# Fitting a minibinder to a UspA family protein

How can a small protein grip a surface that mixes backbone hydrogen-bonding groups, oily side chains and opposite charges? Each polar group it covers gives up water and needs a suitable partner in return. That is the problem posed by this site, a beta strand flanked by helices on a UspA family nucleotide-binding protein from Lactobacillaceae.

Target sequence: MAQQHYTNILVPVDGSVQAELALKKAVALAQQSEHAHVDLLNVLRINHYGFYASGSMPGDVIHDLAQDATAYLTSLVETTRAATGFKELAIHVRFGNPKTVIAHEFVADHHNDLIVLGATGMSAVARMVEGSVTAYVSRMANIDVFVVRTDTTGAPIDTKQVVAKNREQPKLP

Starting 64-residue binder: MKYVKKVNKKELKEVLKKFGAKYNAQISLDISEKNIDKKDEEIILSLTFKDEESKKEVLEKVFK

Folding the sequences together gives this model.
Amino acid sequence: MAQQHYTNILVPVDGSVQAELALKKAVALAQQSEHAHVDLLNVLRINHYGFYASGSMPGDVIHDLAQDATAYLTSLVETTRAATGFKELAIHVRFGNPKTVIAHEFVADHHNDLIVLGATGMSAVARMVEGSVTAYVSRMANIDVFVVRTDTTGAPIDTKQVVAKNREQPKLP
Amino acid sequence: MKYVKKVNKKELKEVLKKFGAKYNAQISLDISEKNIDKKDEEIILSLTFKDEESKKEVLEKVFK
């Protein structure tokens, strides 16, 4: 049986500690491969910003949202490089529905062979319930999906501590 | 149908101001940055249009 390593890893993030822990796990996996690359993705929901009457978003709003998302993703890359030395990271901002962008559209464009996700995100922080994005992607994606439930040492992620830390996180747009 | 352009941060700001002010949300926007090192600032702007007519109209107004 030939050994297979993941080489094009997609890590969606939403500002939650769970997603950031997923990134740490993904980088650890990527470092086991000679030529692995990580795509770090933030998907901004068009409907979330109150422009439902016109069906369009003003350019200044688009610019500010994209700038904020880019700054967040850049900060994650800088922290990751400093902590691990892993440099093969690209950042991406998309506007759309996170479920379909992550499960289908981004993967089709970027040819990822693995999606690494937190078990929950910002919206499902009060319960031990799998997030709606994670549930959809796990069921509907046509590539391997790795749902992170433990930290890089293998210890279970403490849900109460993560919920508390998410309250202190910068709000993504 | 996609339009892809390499831009710097100044160009991205100008394009987003023109794009958002004049065009509706039927156009998908993808902003990617491959070389995050300060020396090699490369940002890939991708616009996905529903048809060729929308693409032509938008590109003439955004990039001319």
């Amino acid at each position: 049986m030939a050994q297979q390593h993941y080489t094009n890893i997609l890590v969606p993030v939403d500002g939650s500690v769970q997603a950031e822990l997923a990134l740490k796990k993904a980088v650890a996996l990527a470092q086991q491969s000679e030529h692995a690359h990580v795509d770090l993705l933030n998907v901004l929901r068009i409907n979330h910003y109150g422009f439902y009457a016109s069906g369009s978003m003003p350019g200044d709003v688009i610019h500010d949202l994209a700038q904020d998302a880019t700054a967040y993703l850049t900060s994650l890359v800088e922290t990751t490089r400093a902590a691990t030395g892993f440099k093969e990271l690209a950042i991406h901002v998309r506007f759309g529905n996170p479920k379909t962008v992550i499960a289908h559209e981004f993967v089709a464009d970027h040819h990822n062979d693995l999606i690494v996700l937190g078990a929950t995100g910002m919206s499902a922080v009060a319960r031990m319930v799998e997030g709606s994005v994670t549930a959809y992607v796990s069921r509907m994606a046509n590539i391997d999906v790795f749902v992170v439930r433990t930290d890089t040492t293998g210890a279970p992620i403490d849900t109460k501590q993560v919920v508390a830390k998410n309250r202190e996180q910068p709000k993504l747009p | 149908m996609k339009y892809v352009k390499k831009v710097n941060k100044k160009e991205l700001k100008e394009v987003l101001k023109k794009f958002g002010a004049k065009y509706n949300a039927q156009i998908s926007l993808d902003i990617s940055e491959k070389n995050i090192d300060k020396k090699d600032e490369e940002i890939i702007l991708s616009l996905t249009f529903k048809d060729e007519e929308s693409k032509k109209e938008v590109l003439e107004k955004v990039f001319k």

All structures and outcomes here come from computation, and no affinity has been measured. Each step edits the parent, the best binder so far. Target residues are marked as such, and all others belong to the binder.

## 1. Positions 25 and 30

With phenylalanine in place of Ala25 and proline in place of Asp30, predicted affinity decreases. The variant cannot be placed reliably. Ala25, in a loop, has no lasting contact, but Asp30, on the second strand, forms a salt bridge with target Arg94. Proline removes that charge and may distort the strand. Both edits are dropped.

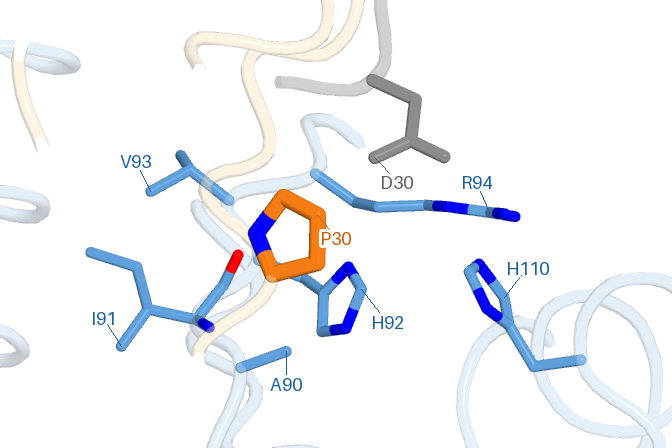
Proline in place of Asp30, overlaid on the parent's pose near target His92 and Arg94, with the old side chain gray, the new one orange and target residues blue. In every panel, a dashed line is a polar contact in that particular model; the description keeps to bonds found in a majority of the models.

## 2. Position 13

Leucine in place of Lys13 lowers predicted affinity, so the parent stays. Lysine, on the first helix, rests against target His63, while the leucine variant has no trustworthy binding geometry. This spot may prefer a polar side chain.

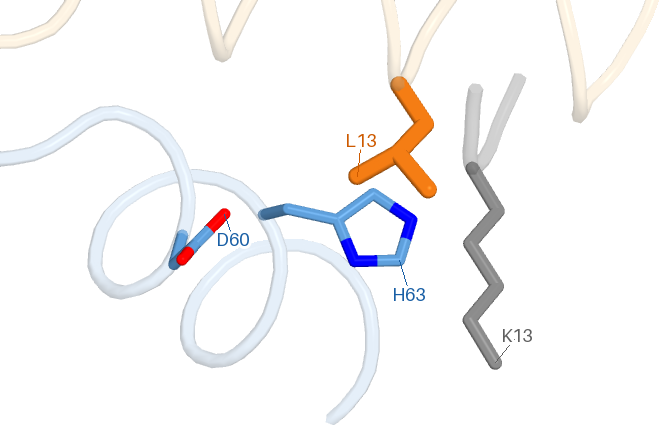
Leucine in place of Lys13, with target Asp60 and His63.

## 3. Position 33

With isoleucine in place of Glu33, the binder is predicted to bind more tightly and becomes the parent. Either residue on this strand pairs its backbone with target Ile91 and packs against it. An oily side chain probably suits that neighbor better than a carboxylate does. Elsewhere, Lys17 gains a salt bridge to target Asp60, while Asp37 loses its own to target Arg81.

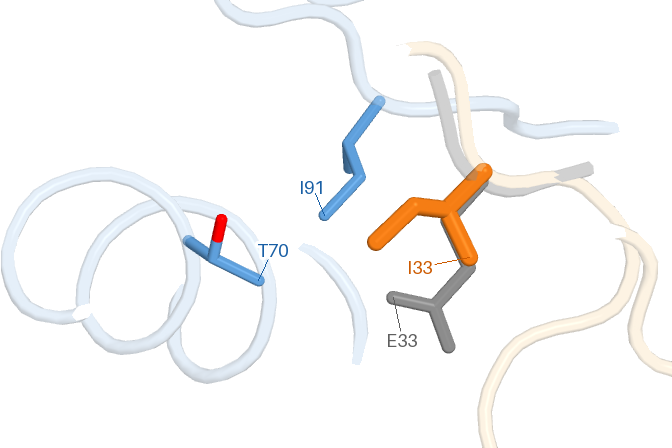
Isoleucine in place of Glu33, with target Thr70 and Ile91.

## 4. Positions 17 and 36

Serine in place of Lys17 and leucine in place of Ile36 decrease predicted affinity and are discarded. Serine cannot keep the helix's salt bridge to target Asp60. Ile36, in a loop, touches target Val77 and Ile91 and makes a backbone hydrogen bond to target Arg81; leucine lies against target Thr74 and Val77 without that bond. Either loss could matter.

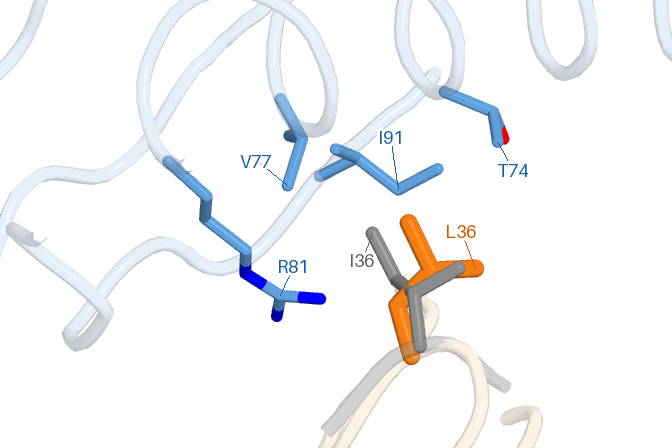
Leucine in place of Ile36, with target Thr74, Val77, Arg81 and Ile91.

## 5. Positions 32 and 36

A variant with arginine in place of Ser32 and tyrosine in place of Ile36 is predicted to bind more weakly. Arginine still touches target His92 but lacks serine's hydrogen bond to it. Tyrosine trades isoleucine's contacts for target Thr74, perhaps because its ring is too bulky for the same spot. The parent stays.

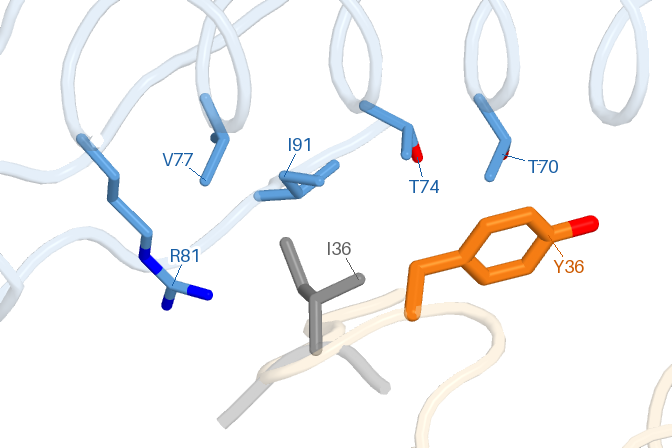
Tyrosine in place of Ile36, with target Thr74, Val77, Arg81 and Ile91.

## 6. Positions 33 and 36

With glutamate in place of Ile33 and lysine in place of Ile36, predicted affinity decreases, and neither is kept. Both isoleucines pack against target Ile91, whereas the variant finds no convincing placement. It differs from the starting binder only by Lys36, which suggests that a positive charge sits poorly by this oily patch and target Arg81.

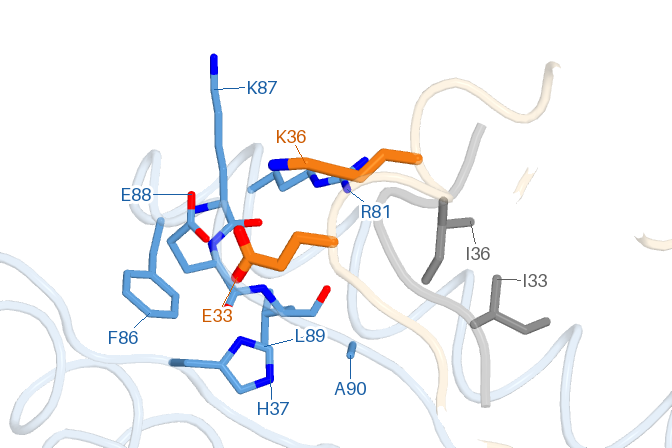
Glutamate in place of Ile33 and lysine in place of Ile36, overlaid on the parent's pose near target Arg81, Leu89 and Ala90.

## 7. Position 16

Serine in place of Leu16 weakens predicted binding. From the first helix, leucine covers target Ile62 and His63, while serine reaches only the histidine. Lost hydrophobic packing is the likely cost, and leucine is retained.

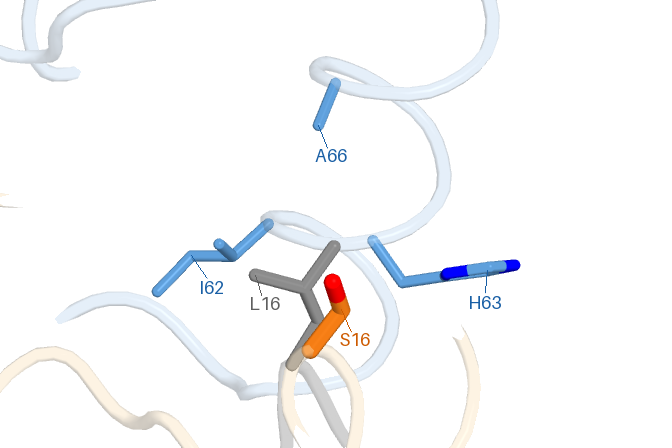
Serine in place of Leu16, with target Ile62, His63 and Ala66.

## 8. Positions 13 and 30

With glutamate in place of both Lys13 and Asp30, predicted affinity increases sharply, giving a new parent. Glu13 keeps lysine's packing against target His63 and adds hydrogen bonds to target His63 and Gln67. Glu30 preserves the salt bridge to target Arg94 and, one carbon longer than aspartate, also reaches target Phe106 and hydrogen-bonds to target His110. These gains seem to outweigh the loss of Lys17's salt bridge, though neither edit can take the credit alone.

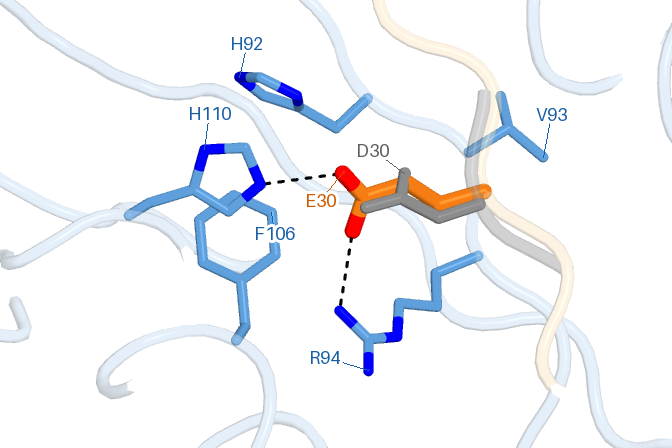
Glutamate in place of Asp30, with target Arg94, Phe106 and His110.

## 9. Positions 23 and 25

Methionine in place of Tyr23 and proline in place of Ala25 leave predicted affinity essentially unchanged. Neither loop position holds a steady contact in this parent. Methionine picks up target Ile46 and Phe95, while proline finds no partner. The extra packing brings no net gain, and the parent stays.

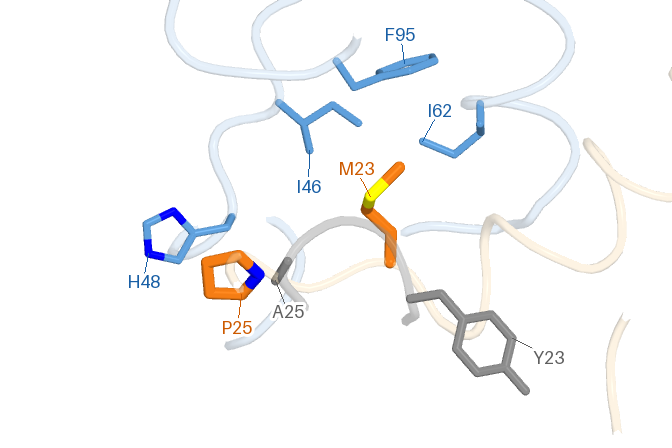
Methionine in place of Tyr23 and proline in place of Ala25, with target Ile46, Ile62 and Phe95.

## 10. Positions 22 and 36

With valine in place of both Lys22 and Ile36, the binder is predicted to bind more tightly, and both edits carry forward. Helix position 22 has no lasting target contact either way. Val36 exchanges target Val77 for Thr74 while keeping the packing against target Ile91 and the backbone hydrogen bond to target Arg81. Like isoleucine, valine branches close to the backbone, which may preserve this fit, but the source of the gain is unclear.

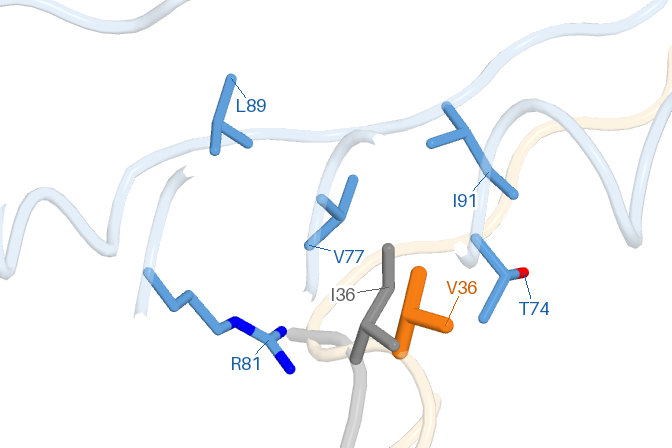
Valine in place of Ile36, with target Thr74, Val77, Arg81 and Ile91.

## 11. Positions 30 and 32

Aspartate in place of both Glu30 and Ser32 decreases predicted affinity. Asp32 keeps the hydrogen bond to target His92 and adds a salt bridge to target Arg94, but Asp30 falls short of target Phe106 and His110. Leu29 also loses its backbone pairing with target Phe95. Reach and strand alignment appear to matter more than extra charge, and both edits are dropped.

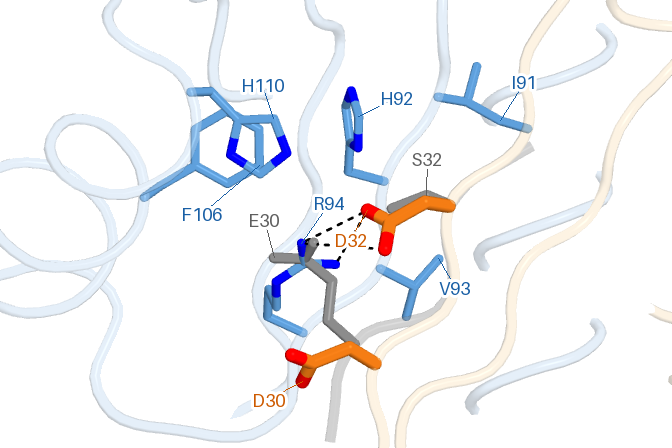
Aspartate in place of Glu30 and Ser32, with target His92, Arg94, Phe106 and His110.

## 12. Positions 19 and 29

Given glutamine in place of Phe19 and phenylalanine in place of Leu29, the binder is predicted to bind more weakly, so the parent stands. Helix position 19 still touches target Ile62, and strand position 29 still pairs with and packs against target Phe95. The contacts do not explain the decline, though a polar amide beside isoleucine or a crowded ring could.

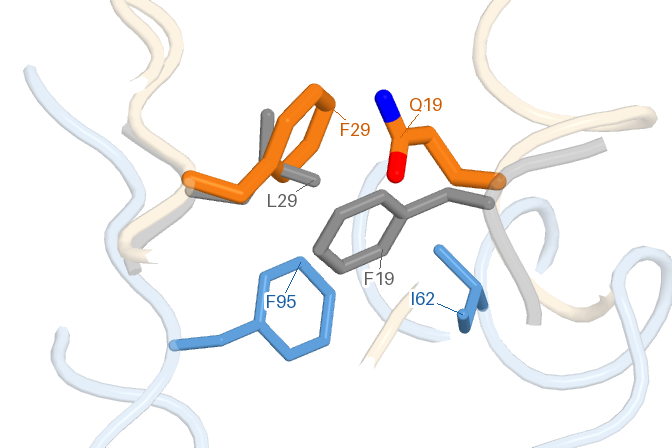
Glutamine in place of Phe19 and phenylalanine in place of Leu29, with target Ile62 and Phe95.

## 13. Positions 34 and 37

With arginine in place of Lys34 and threonine in place of Asp37, predicted affinity holds about level. Position 34 only grazes target Ala90 in both versions. In the loop, threonine removes a negative charge near target Glu78 and hydrogen-bonds to target Arg81. That looks helpful but yields no clear benefit, and neither edit is kept.

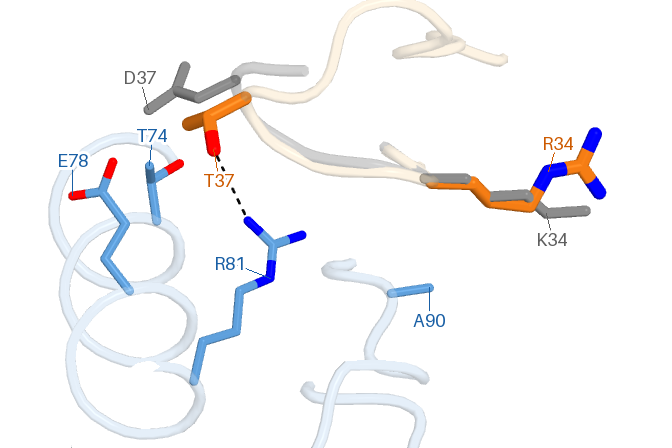
Arginine in place of Lys34 and threonine in place of Asp37, with target Glu78, Arg81 and Ala90.

## 14. Positions 20 and 30

Alanine in place of Gly20 and proline in place of Glu30 decrease predicted affinity steeply and are discarded. No dependable complex emerges. Gly20 only brushes target Met57 and Ile62, whereas Glu30 engages target Arg94, Phe106 and His110. As in step 1, proline is the likelier cause, lacking both the acid and a backbone NH for strand pairing, but it is not tested alone.

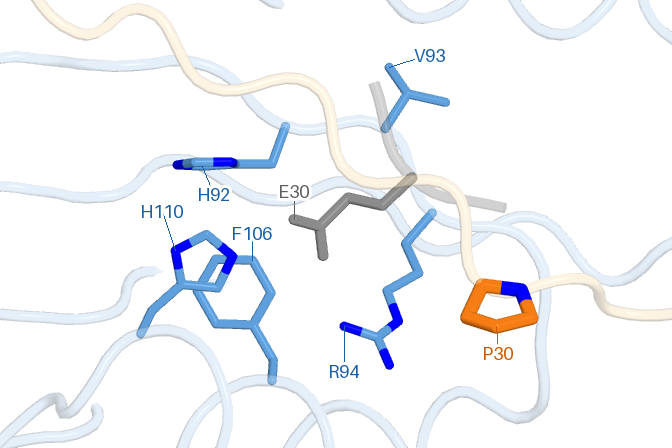
Proline in place of Glu30, overlaid on the parent's pose near target Arg94, Phe106 and His110.

## 15. Positions 28 and 29

With aspartate in place of Ser28 and tyrosine in place of Leu29, predicted binding weakens. Aspartate turns serine's hydrogen bond with target Arg94 into a salt bridge, but may be repelled by nearby target Glu105 and Asp109. Tyrosine keeps leucine's contacts with target Phe95, although its ring could be an awkward fit, as in step 12. The parent stays.

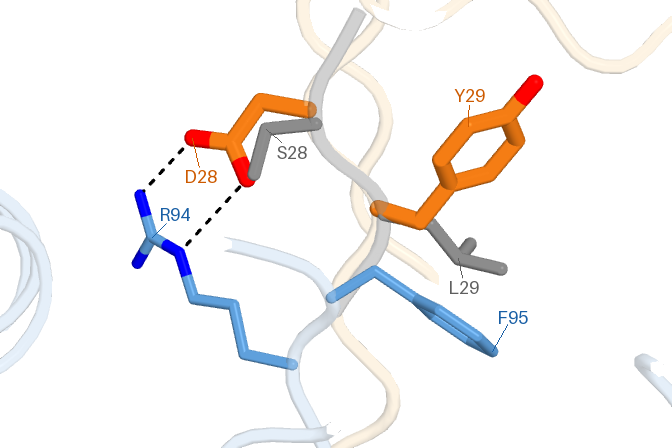
Aspartate in place of Ser28 and tyrosine in place of Leu29, with target Arg94 and Phe95.

## 16. Positions 19 and 48

Methionine in place of Phe19 and lysine in place of Thr48 increase predicted affinity, and both are kept. Methionine maintains the packing against target Ile62 with a more flexible chain. On the third strand, where threonine has no steady partner, Lys48 forms a salt bridge to target Asp109 despite lying near target Arg94, and Lys2 loses its bridge to the same aspartate. Either edit could supply the gain.

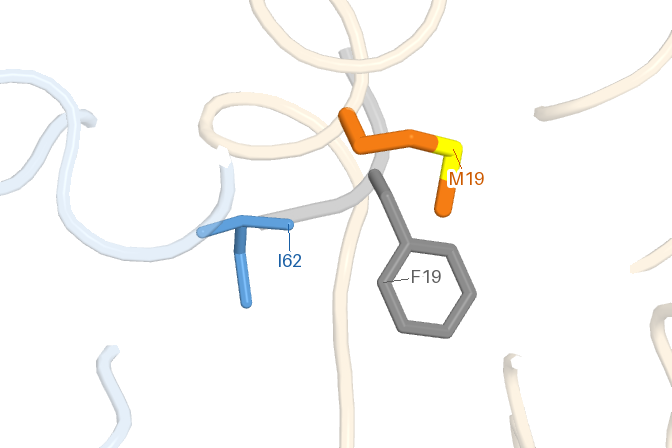
Methionine in place of Phe19, with target Ile62.

## 17. Positions 13 and 30

With leucine in place of Glu13 and lysine in place of Glu30, the binder is predicted to bind far more weakly. Leucine forfeits the hydrogen bond to target His63. Lysine bridges to target Asp109, but faces target Arg94 with a like charge and lets go of target Phe106 and His110. Leu29's backbone pairing also disappears. These losses probably add up, and the parent stays.

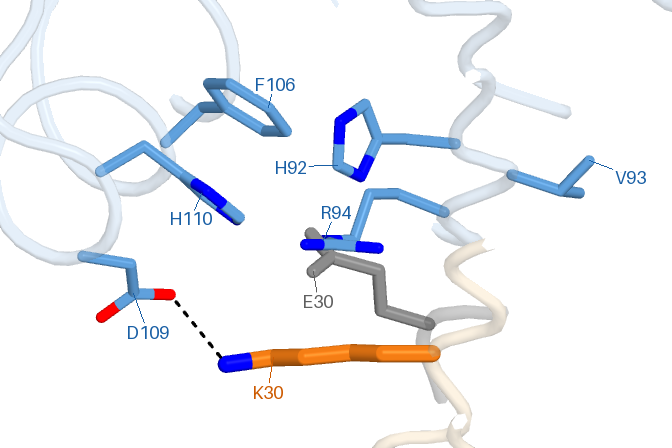
Lysine in place of Glu30, with target Arg94, Phe106, Asp109 and His110.

## What this target wants

The best design comes from step 16 and is predicted to bind far more tightly than the start, with a confidently modelled interface. It carries Glu13, Met19, Val22, Glu30, Ile33, Val36 and Lys48.

Final sequence: MKYVKKVNKKELEEVLKKMGAVYNAQISLEISIKNVDKKDEEIILSLKFKDEESKKEVLEKVFK

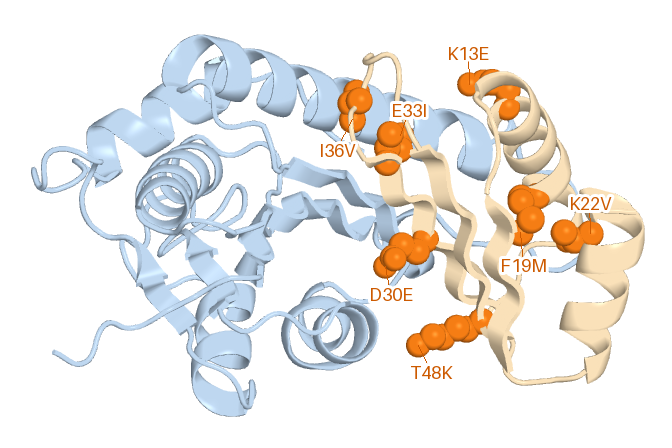
The final complex, with the target pale blue, the binder pale orange and side chains that differ from the start as orange spheres.

The predictions favor a binder strand whose positions 29, 31 and 33 pair backbone to backbone with target Phe95, Val93 and Ile91. Along it, they favor leucine at 29, glutamate at 30 to span target Arg94 and His110, serine at 32 for target His92, and isoleucine at 33, followed by a compact, branched hydrophobic residue at 36.

On the binder's helix, they favor glutamate at 13 for target His63 and oily side chains at 16 and 19 against the target helix around Ile62. Lysine at 48 offers a partner for target Asp109. Many of these preferences rest on paired edits, so their individual weights are uncertain.

The predictions argue against proline or a positive charge at 30, leucine at 13, serine at 16 and lysine at 36. More tentatively, they disfavor aromatic rings at 29 and 36 and extra acids at 28 and 32.